Biochemist: The target is the IIA component of a glucose-subfamily PTS system from Halobacteroidaceae.

Target sequence: MFNLFGNSTKEITLKAPLTGEVVDLSEVPDDVFANKVVGDGLAIKPAKGKLVAPVAGTVKQVFPTKHAVGIETPEGVELLMHIGINTVELNGEGFERLIDEGAKVKPGDELIKFDIDYISENATAVVTPILITNMDDIEDIELANVTDITAGQDEILTVTI

Starting minibinder: SKEIVEILKFLIEIVEIIMEIVEEIFKKYGLDEEEYKEIMKELRRIRERLMLLYIKEQNKEKR

Backbone model:
């Protein structure tokens, strides 16, 4: 569809970074995430312990305890994927880093491997916020109407810049 | 602001230094392992909160 003024449309579609079940952020048992203090998006209850890139970009952060990864897209969208809740307290136990900061990634590239059973037994929850952290630069986000998703395959969120 | 981003980055570095010192002291003097674990959990939580705030403030700098 042509824009009246010739403006290019910038939409970025995120693929599922986890296999599992999509849930609303309000269901996350940590107010910092549930109240969108860090950012807006959705959460996923993972069924498999492998986090993959949801979009092409550059890895900006891998947290020292390997439970969170930040990605910046070429269009300037900033993402944070935070595996589980209070998982920082595990000090990296149950996590394996597969990617380095500064690496360029494409949808489906493996980022972190993690032990769902270990996290469920030793942390508050395994539910994983997937957040846009620079919403002030974003015109809109649209959540896909999906519940069960497969990593690297299903579209879960579209960002309009 | 750039000042806030730089301050947050510095605070994160300070917390990491404190964690190293705590580990060294507890290991060197054979102090209570359970207390060490609890102290380190709190320091890791503080570091994460600072990192989350740093990310938010850094994103404001791009505007």
């Amino acid at each position: 569809m042509f824009n009246l003024f010739g403006n290019s449309t910038k939409e970025i579609t995120l693929k599922a970074p986890l296999t599992g079940e999509v849930v609303d952020l309000s269901e996350v048992p940590d107010d910092v995430f549930a109240n969108k203090v860090v950012g807006d998006g959705l959460a996923i209850k993972p069924a498999k312990g492998k986090l993959v890139a949801p979009v092409a970009g550059t890895v900006k952060q891998v947290f020292p305890t390997k439970h969170a990864v930040g990605i910046e897209t070429p269009e300037g969208v900033e993402l944070l994927m935070h595996i589980g809740i209070n998982t920082v307290e595990l000090n990296g136990e149950g996590f394996e880093r597969l990617i380095d900061e500064g690496a360029k990634v494409k949808p489906g590239d493996e980022l972190i491997k993690f032990d769902i059973d270990y996290i469920s037994e030793n942390a508050t929850a395994v539910v994983t916020p997937i957040l846009i952290t620079n919403m002030d630069d974003i015109e809109d986000i649209e959540l896909a109407n999906v519940t069960d998703i497969t990593a690297g395959q299903d579209e879960i969120l579209t960002v309009t810049i | 602001s750039k000042e806030i981003v730089e301050i947050l980055k510095f605070l994160i570095e300070i917390v990491e230094i404190i964690m190293e010192i705590v580990e060294e002291i507890f290991k060197k003097y054979g102090l209570d392992e359970e207390e060490y674990k609890e102290i380190m959990k709190e320091l890791r939580r503080i570091r994460e909160r600072l990192m989350l705030l740093y990310i938010k403030e850094q994103n404001k700098e791009k505007r």

All structures and binding effects here are computed, and would take experiments to confirm.

What do the binder swaps R44K and R49K do?

Structural biologist: The predicted effect is negative. Both sit in the binder's second helix. R44 rests against target N91, which lysine only grazes, while K49 moves closer to target V32. The charges are unchanged, but binder R47 and M51 lose touch with target P64, so side-chain shape may matter here.

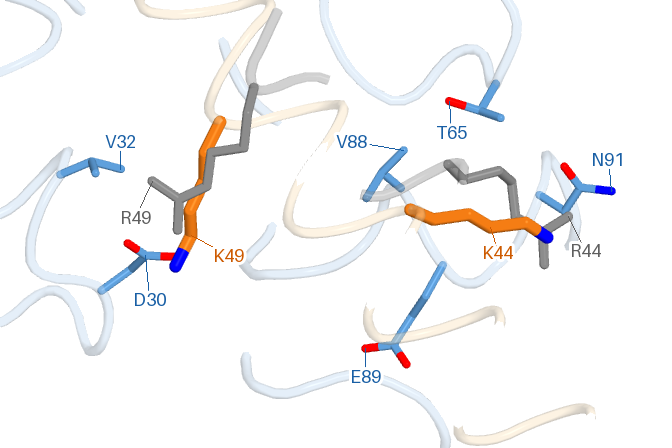
R44K and R49K near target V32 and N91, with old side chains gray, new ones orange and target residues blue. The close-ups each come from a single predicted structure, whose polar contacts are dashed; the text counts only contacts that most of the models share.

Biochemist: What about E48D with K62P?

Structural biologist: Predicted affinity is lower. Aspartate keeps glutamate's hydrogen bonds to target H67 and H82. Proline, however, gives up K62's salt bridges to target E72 and E78, and could distort the end of the second helix. Either swap may contribute.

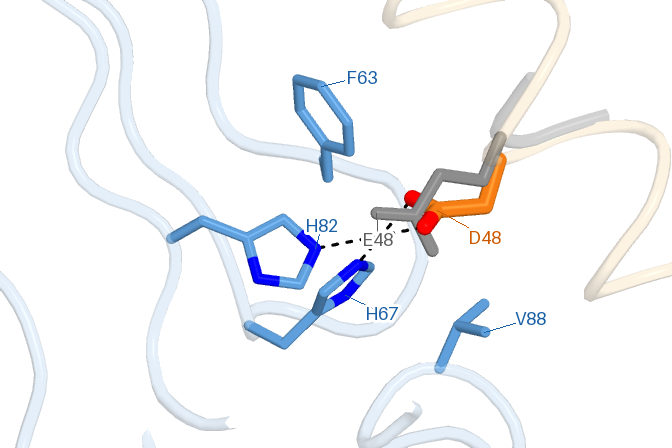
E48D beside target H67, H82 and V88.

Biochemist: And E48A with K56Y?

Structural biologist: The predicted effect is strongly negative, and the mutant cannot be placed reliably on the target. Alanine has no way to hydrogen-bond to the target histidines. Tyrosine adds bulk where K56 only skims target V37 and V38, so the cause is uncertain.

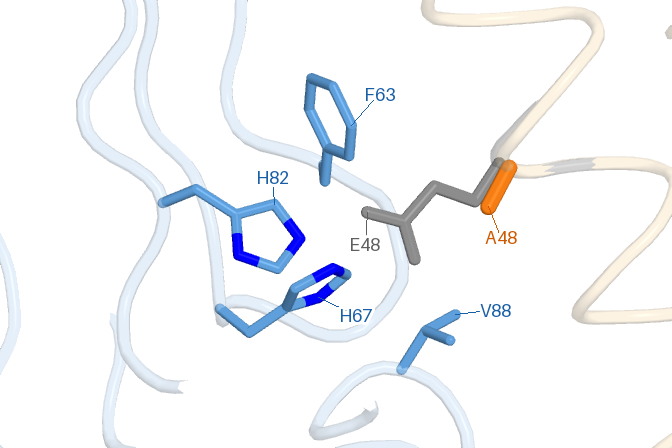
E48A overlaid on the parent's pose, near target H67 and H82.

Biochemist: How does the K56L, N59S mutant fare?

Structural biologist: It has higher predicted affinity and becomes the parent. Leucine settles against target V38 and T133, plausibly suiting that partly nonpolar surface better than a charged lysine. One turn along the helix, serine trades N59's hydrogen bonds to target T133 for one to target E78. The credit could belong to either.

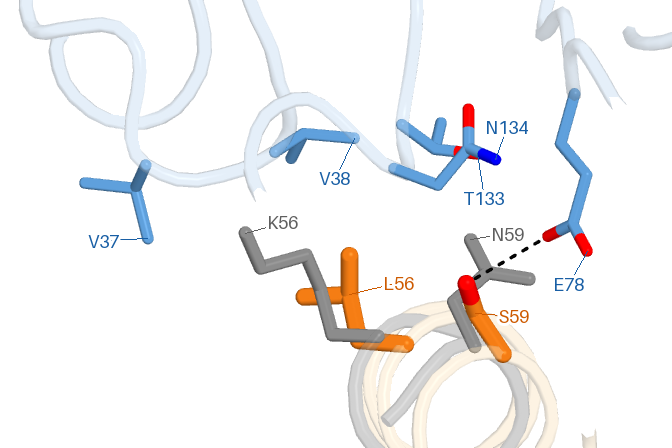
K56L and N59S near target V38, E78 and T133.

Biochemist: What happens with M40V and I55V?

Structural biologist: Predicted affinity is much lower, with no trustworthy pose. M40 makes no lasting target contact, whereas I55 lies against target Q61 and F63. Valine might leave a gap there, and as a poorer helix former it could also unsettle the second helix at either position.

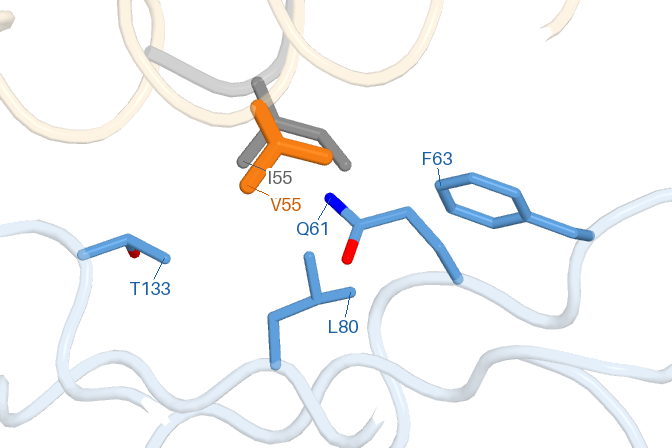
I55V beside target Q61, F63 and L80.

Biochemist: Suppose E48D is paired with L56A?

Structural biologist: That has a negative predicted effect. The shorter aspartate holds target H67 but no longer bonds to H82. Alanine only brushes target V37 and V38, and binder L52 also slips off V38. Both polar and nonpolar contacts suffer.

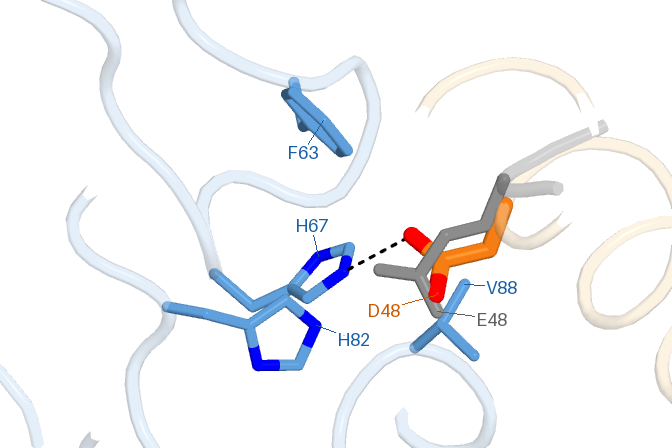
E48D among target F63, H67, H82 and V88.

Biochemist: What do R47M and R49L change?

Structural biologist: Predicted affinity is about the same, so the parent stays. Methionine drops R47's contact with target P64, and leucine touches target V32 more lightly than R49 does. Neither of these second-helix arginines appears essential.

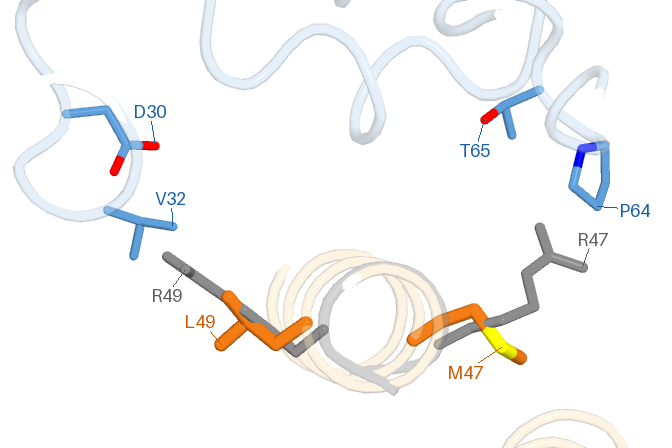
R47M and R49L near target V32 and P64.

Biochemist: And R49Y together with M51R?

Structural biologist: Here the predicted effect is large and negative. Tyrosine loses target V32, though weakening that contact seemed tolerable with R49L. R51 still lies against target F63 and P64, but brings a charge to a hydrophobic patch that methionine suits. That is my suspicion, although the swaps aren't separated.

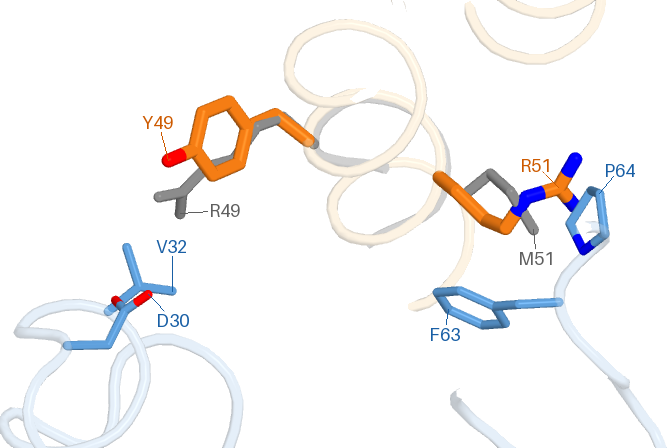
R49Y and M51R near target V32, F63 and P64.

Biochemist: What if M51R comes with E48D?

Structural biologist: Predicted affinity is far lower, and the binder's position becomes uncertain. In the parent, both residues touch target F63. Shortening the acid that reaches the target histidines while charging its neighbor may disrupt the center of the interface.

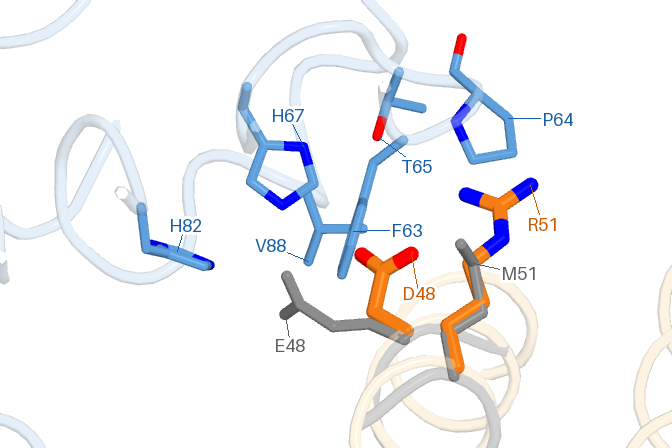
E48D and M51R overlaid on the parent's pose, near target F63, P64 and H67.

Biochemist: How about E48M and R63L?

Structural biologist: A strongly negative effect is predicted, without a dependable pose. Methionine is roughly glutamate's length but lacks the carboxylate that bonds to target H67 and H82. At the binder's tail, leucine cannot replace R63's salt bridge to target D137.

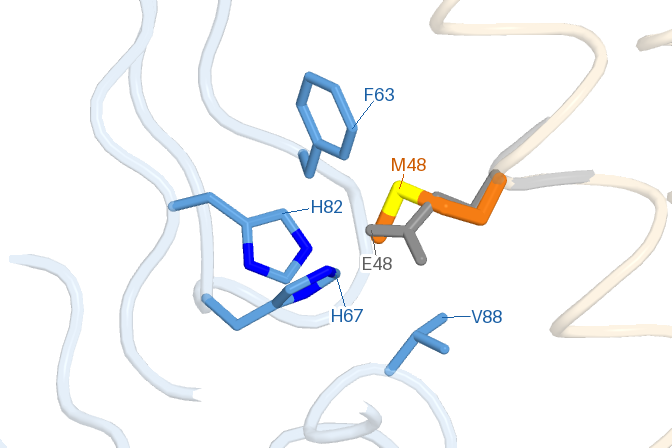
E48M overlaid on the parent's pose, near target H67 and H82.

Biochemist: What comes of E16I with M51F?

Structural biologist: Much lower predicted affinity. Position 16, in the first helix, stays clear of the target. Phenylalanine keeps target F63 but touches Q61 instead of P64. A rigid ring may fit less well than flexible methionine, though the contacts alone don't explain so large a drop.

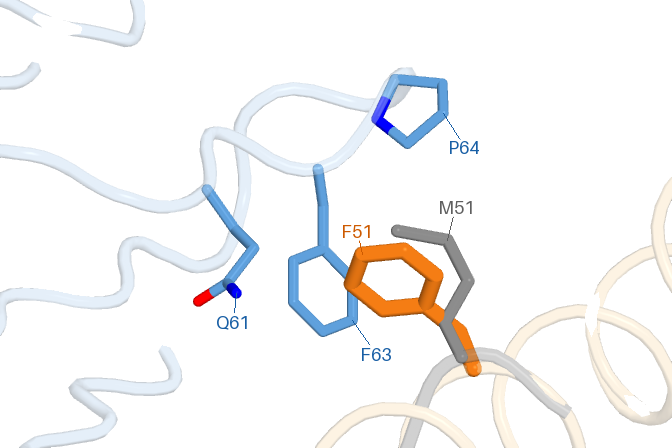
M51F beside target Q61, F63 and P64.

Biochemist: And E16M with R44H?

Structural biologist: The predicted effect is essentially neutral, and neither swap is kept. Position 16 again makes no steady contact. Histidine preserves the contact with target N91 and adds V88, suggesting that position 44 can do without a long, charged side chain.

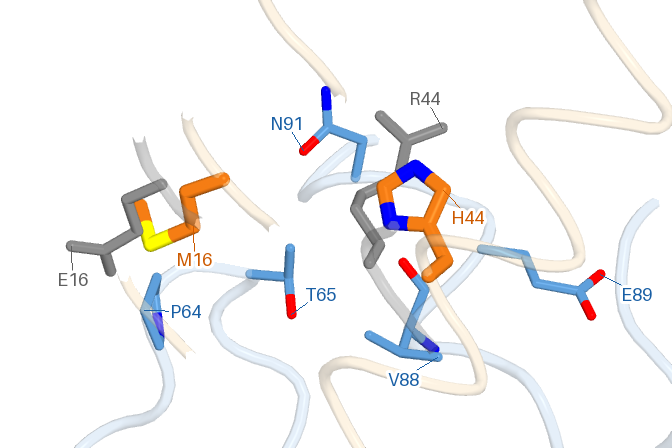
E16M and R44H, with target V88, E89 and N91.

Biochemist: What about E48Y and R63G?

Structural biologist: Predicted affinity is sharply lower, and no convincing pose emerges. Tyrosine may be too bulky for glutamate's place between target F63, H67, H82 and V88. Glycine also removes the tail's salt bridge to target D137.

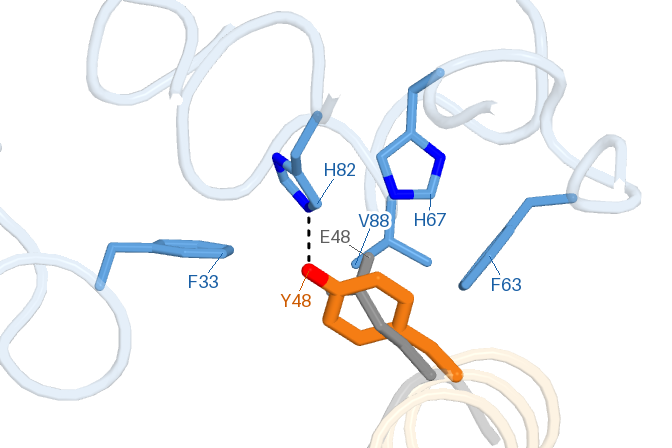
E48Y near target F63, H67 and H82.

Biochemist: How does E48K do alongside M51I?

Structural biologist: The predicted effect is very negative, again with the placement in doubt. Lysine reverses the charge facing the target histidines and cannot accept their hydrogen bonds. Branched isoleucine may also fail to follow methionine's path across target F63 and P64.

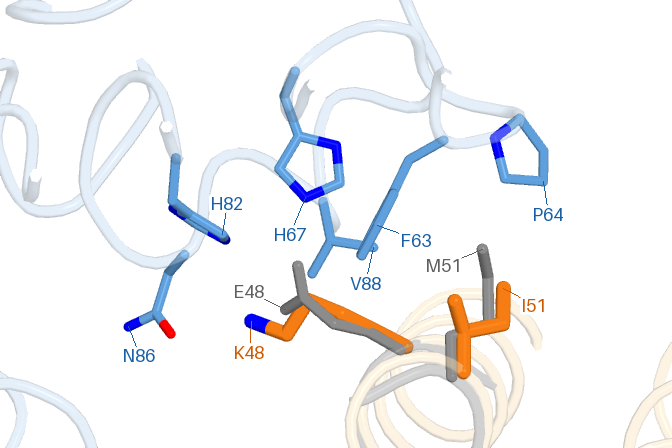
E48K and M51I overlaid on the parent's pose, near target F63, H67 and H82.

Biochemist: And R45Y with I55Q?

Structural biologist: This mutant has far lower predicted affinity and no reliable pose. Tyrosine cannot form R45's salt bridge to target E89, and glutamine puts a polar amide beside target F63. Together with I55V, this hints that position 55 needs isoleucine's nonpolar bulk.

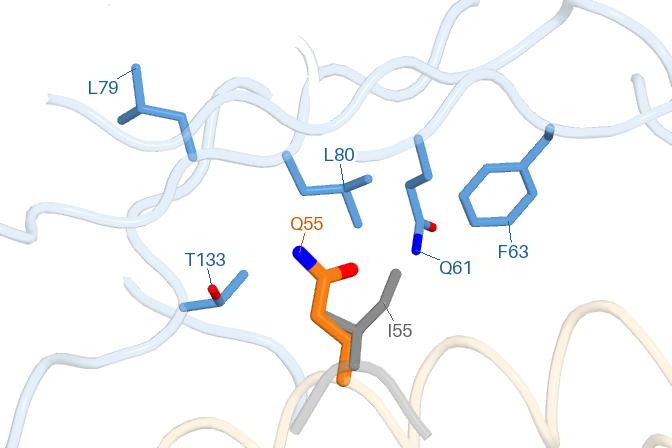
I55Q beside target Q61, F63 and L80.

Biochemist: What do R44N and R45H do together?

Structural biologist: Their predicted effect is strongly positive, making this mutant the parent. N44 hydrogen-bonds to target N91, which arginine merely leaned on, and touches V88. H45 exchanges the salt bridge to target E89 for a hydrogen bond and nestles against N86 and V88. Compact polar side chains seem to fit this stretch better, though their separate shares are unknown.

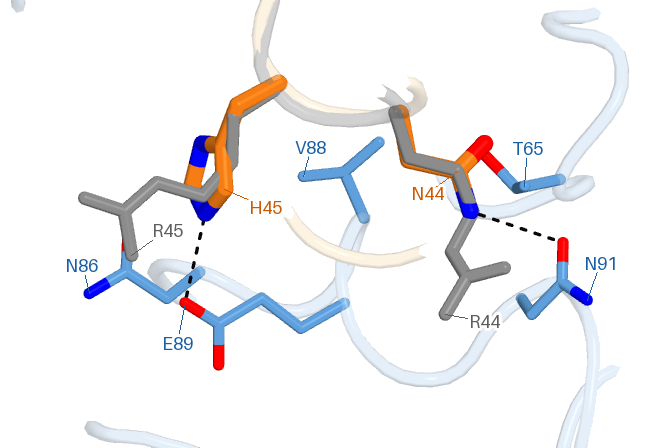
R44N and R45H near target N86, V88, E89 and N91.

Biochemist: What happens with E48D and L52I?

Structural biologist: Predicted affinity is much lower. Aspartate keeps target H67 but misses the hydrogen bond to H82. Isoleucine touches target V38 and F63 just as leucine does, so any cost from its different branching doesn't show in the contacts.

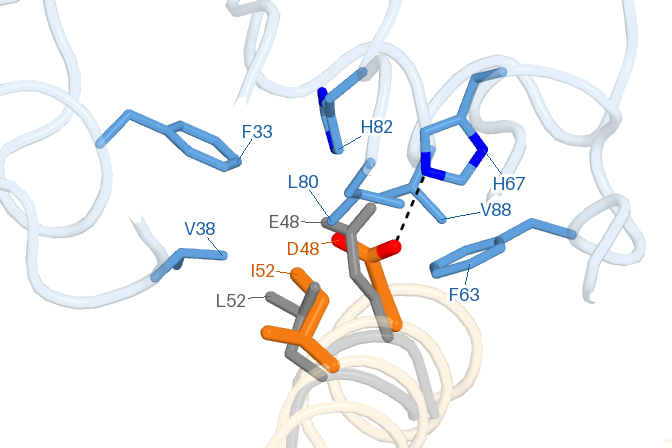
E48D and L52I near target V38, F63, H67 and H82.

Biochemist: And E33P with L53F?

Structural biologist: There is little change in predicted affinity, so the parent stands. Both positions belong to the second helix, and neither holds a steady target contact before or after. That probably explains the tolerance, even of proline.

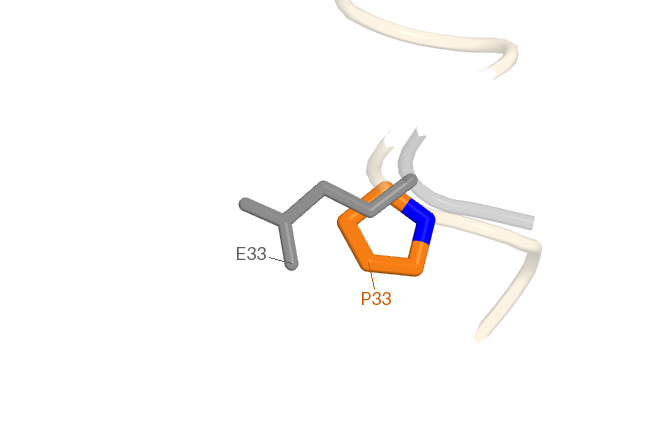
E33P, with no target residue close enough to draw.

Biochemist: What about N44D and E48S?

Structural biologist: The predicted effect is heavily negative, and the binder shifts. D44 leaves target V88 and N91 for P64. Serine, presumably too short to reach the target histidines, hydrogen-bonds to target T65 instead, and binder L52 loses target V38 and F63. The new contacts apparently don't compensate.

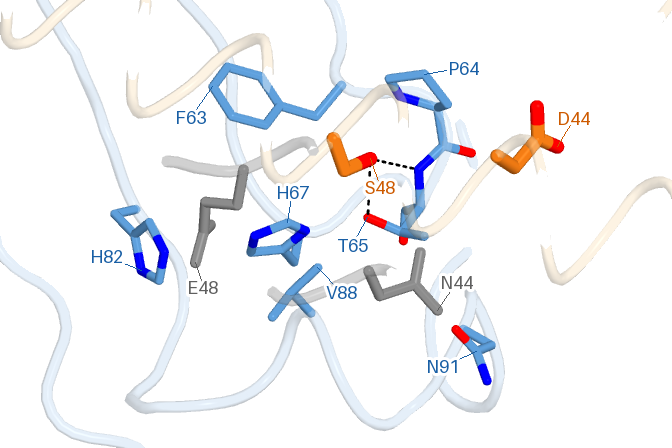
N44D and E48S near target P64, T65, H67 and N91.

Biochemist: Which design comes out best overall?

Structural biologist: The one carrying R44N, R45H, K56L and N59S. Its predicted affinity is much higher than the starting design's, and its interface is confidently modelled.

Final sequence: SKEIVEILKFLIEIVEIIMEIVEEIFKKYGLDEEEYKEIMKELNHIRERLMLLYILEQSKEKR

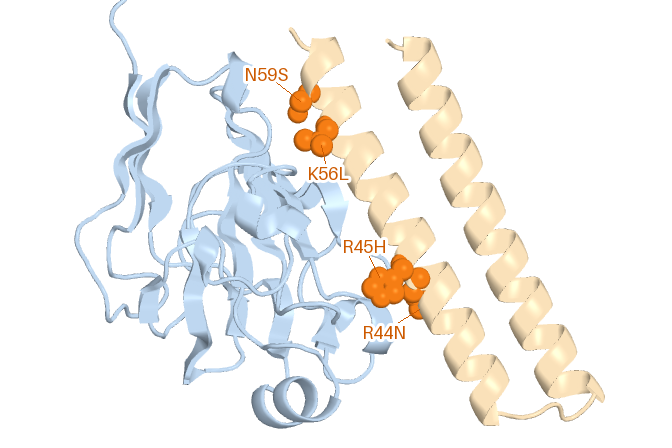
The final complex, with the target pale blue, the binder pale orange and changed side chains as orange spheres.

Biochemist: So what does this target want from a binder?

Structural biologist: The predictions favor one helix with a glutamate at position 48, reaching target H67 and H82. Every mutant replacing it has lower predicted affinity, though each also carries another swap. Beside it, they favor nonpolar M51, L52, I55 and L56 across target P64, F63 and V38.

On one flank, compact polar N44 and H45 hydrogen-bond to target N91 and E89. On the other, small S59 bonds to target E78, while positively charged K62 and R63 pair with target E72, E78 and D136. Binder positions 16, 33, 47, 49 and 53 look more forgiving.

The predictions argue against shortening, neutralizing or reversing the acid at 48, putting a charge or ring at 51, making 55 smaller or polar, and stripping the tail's positive charges.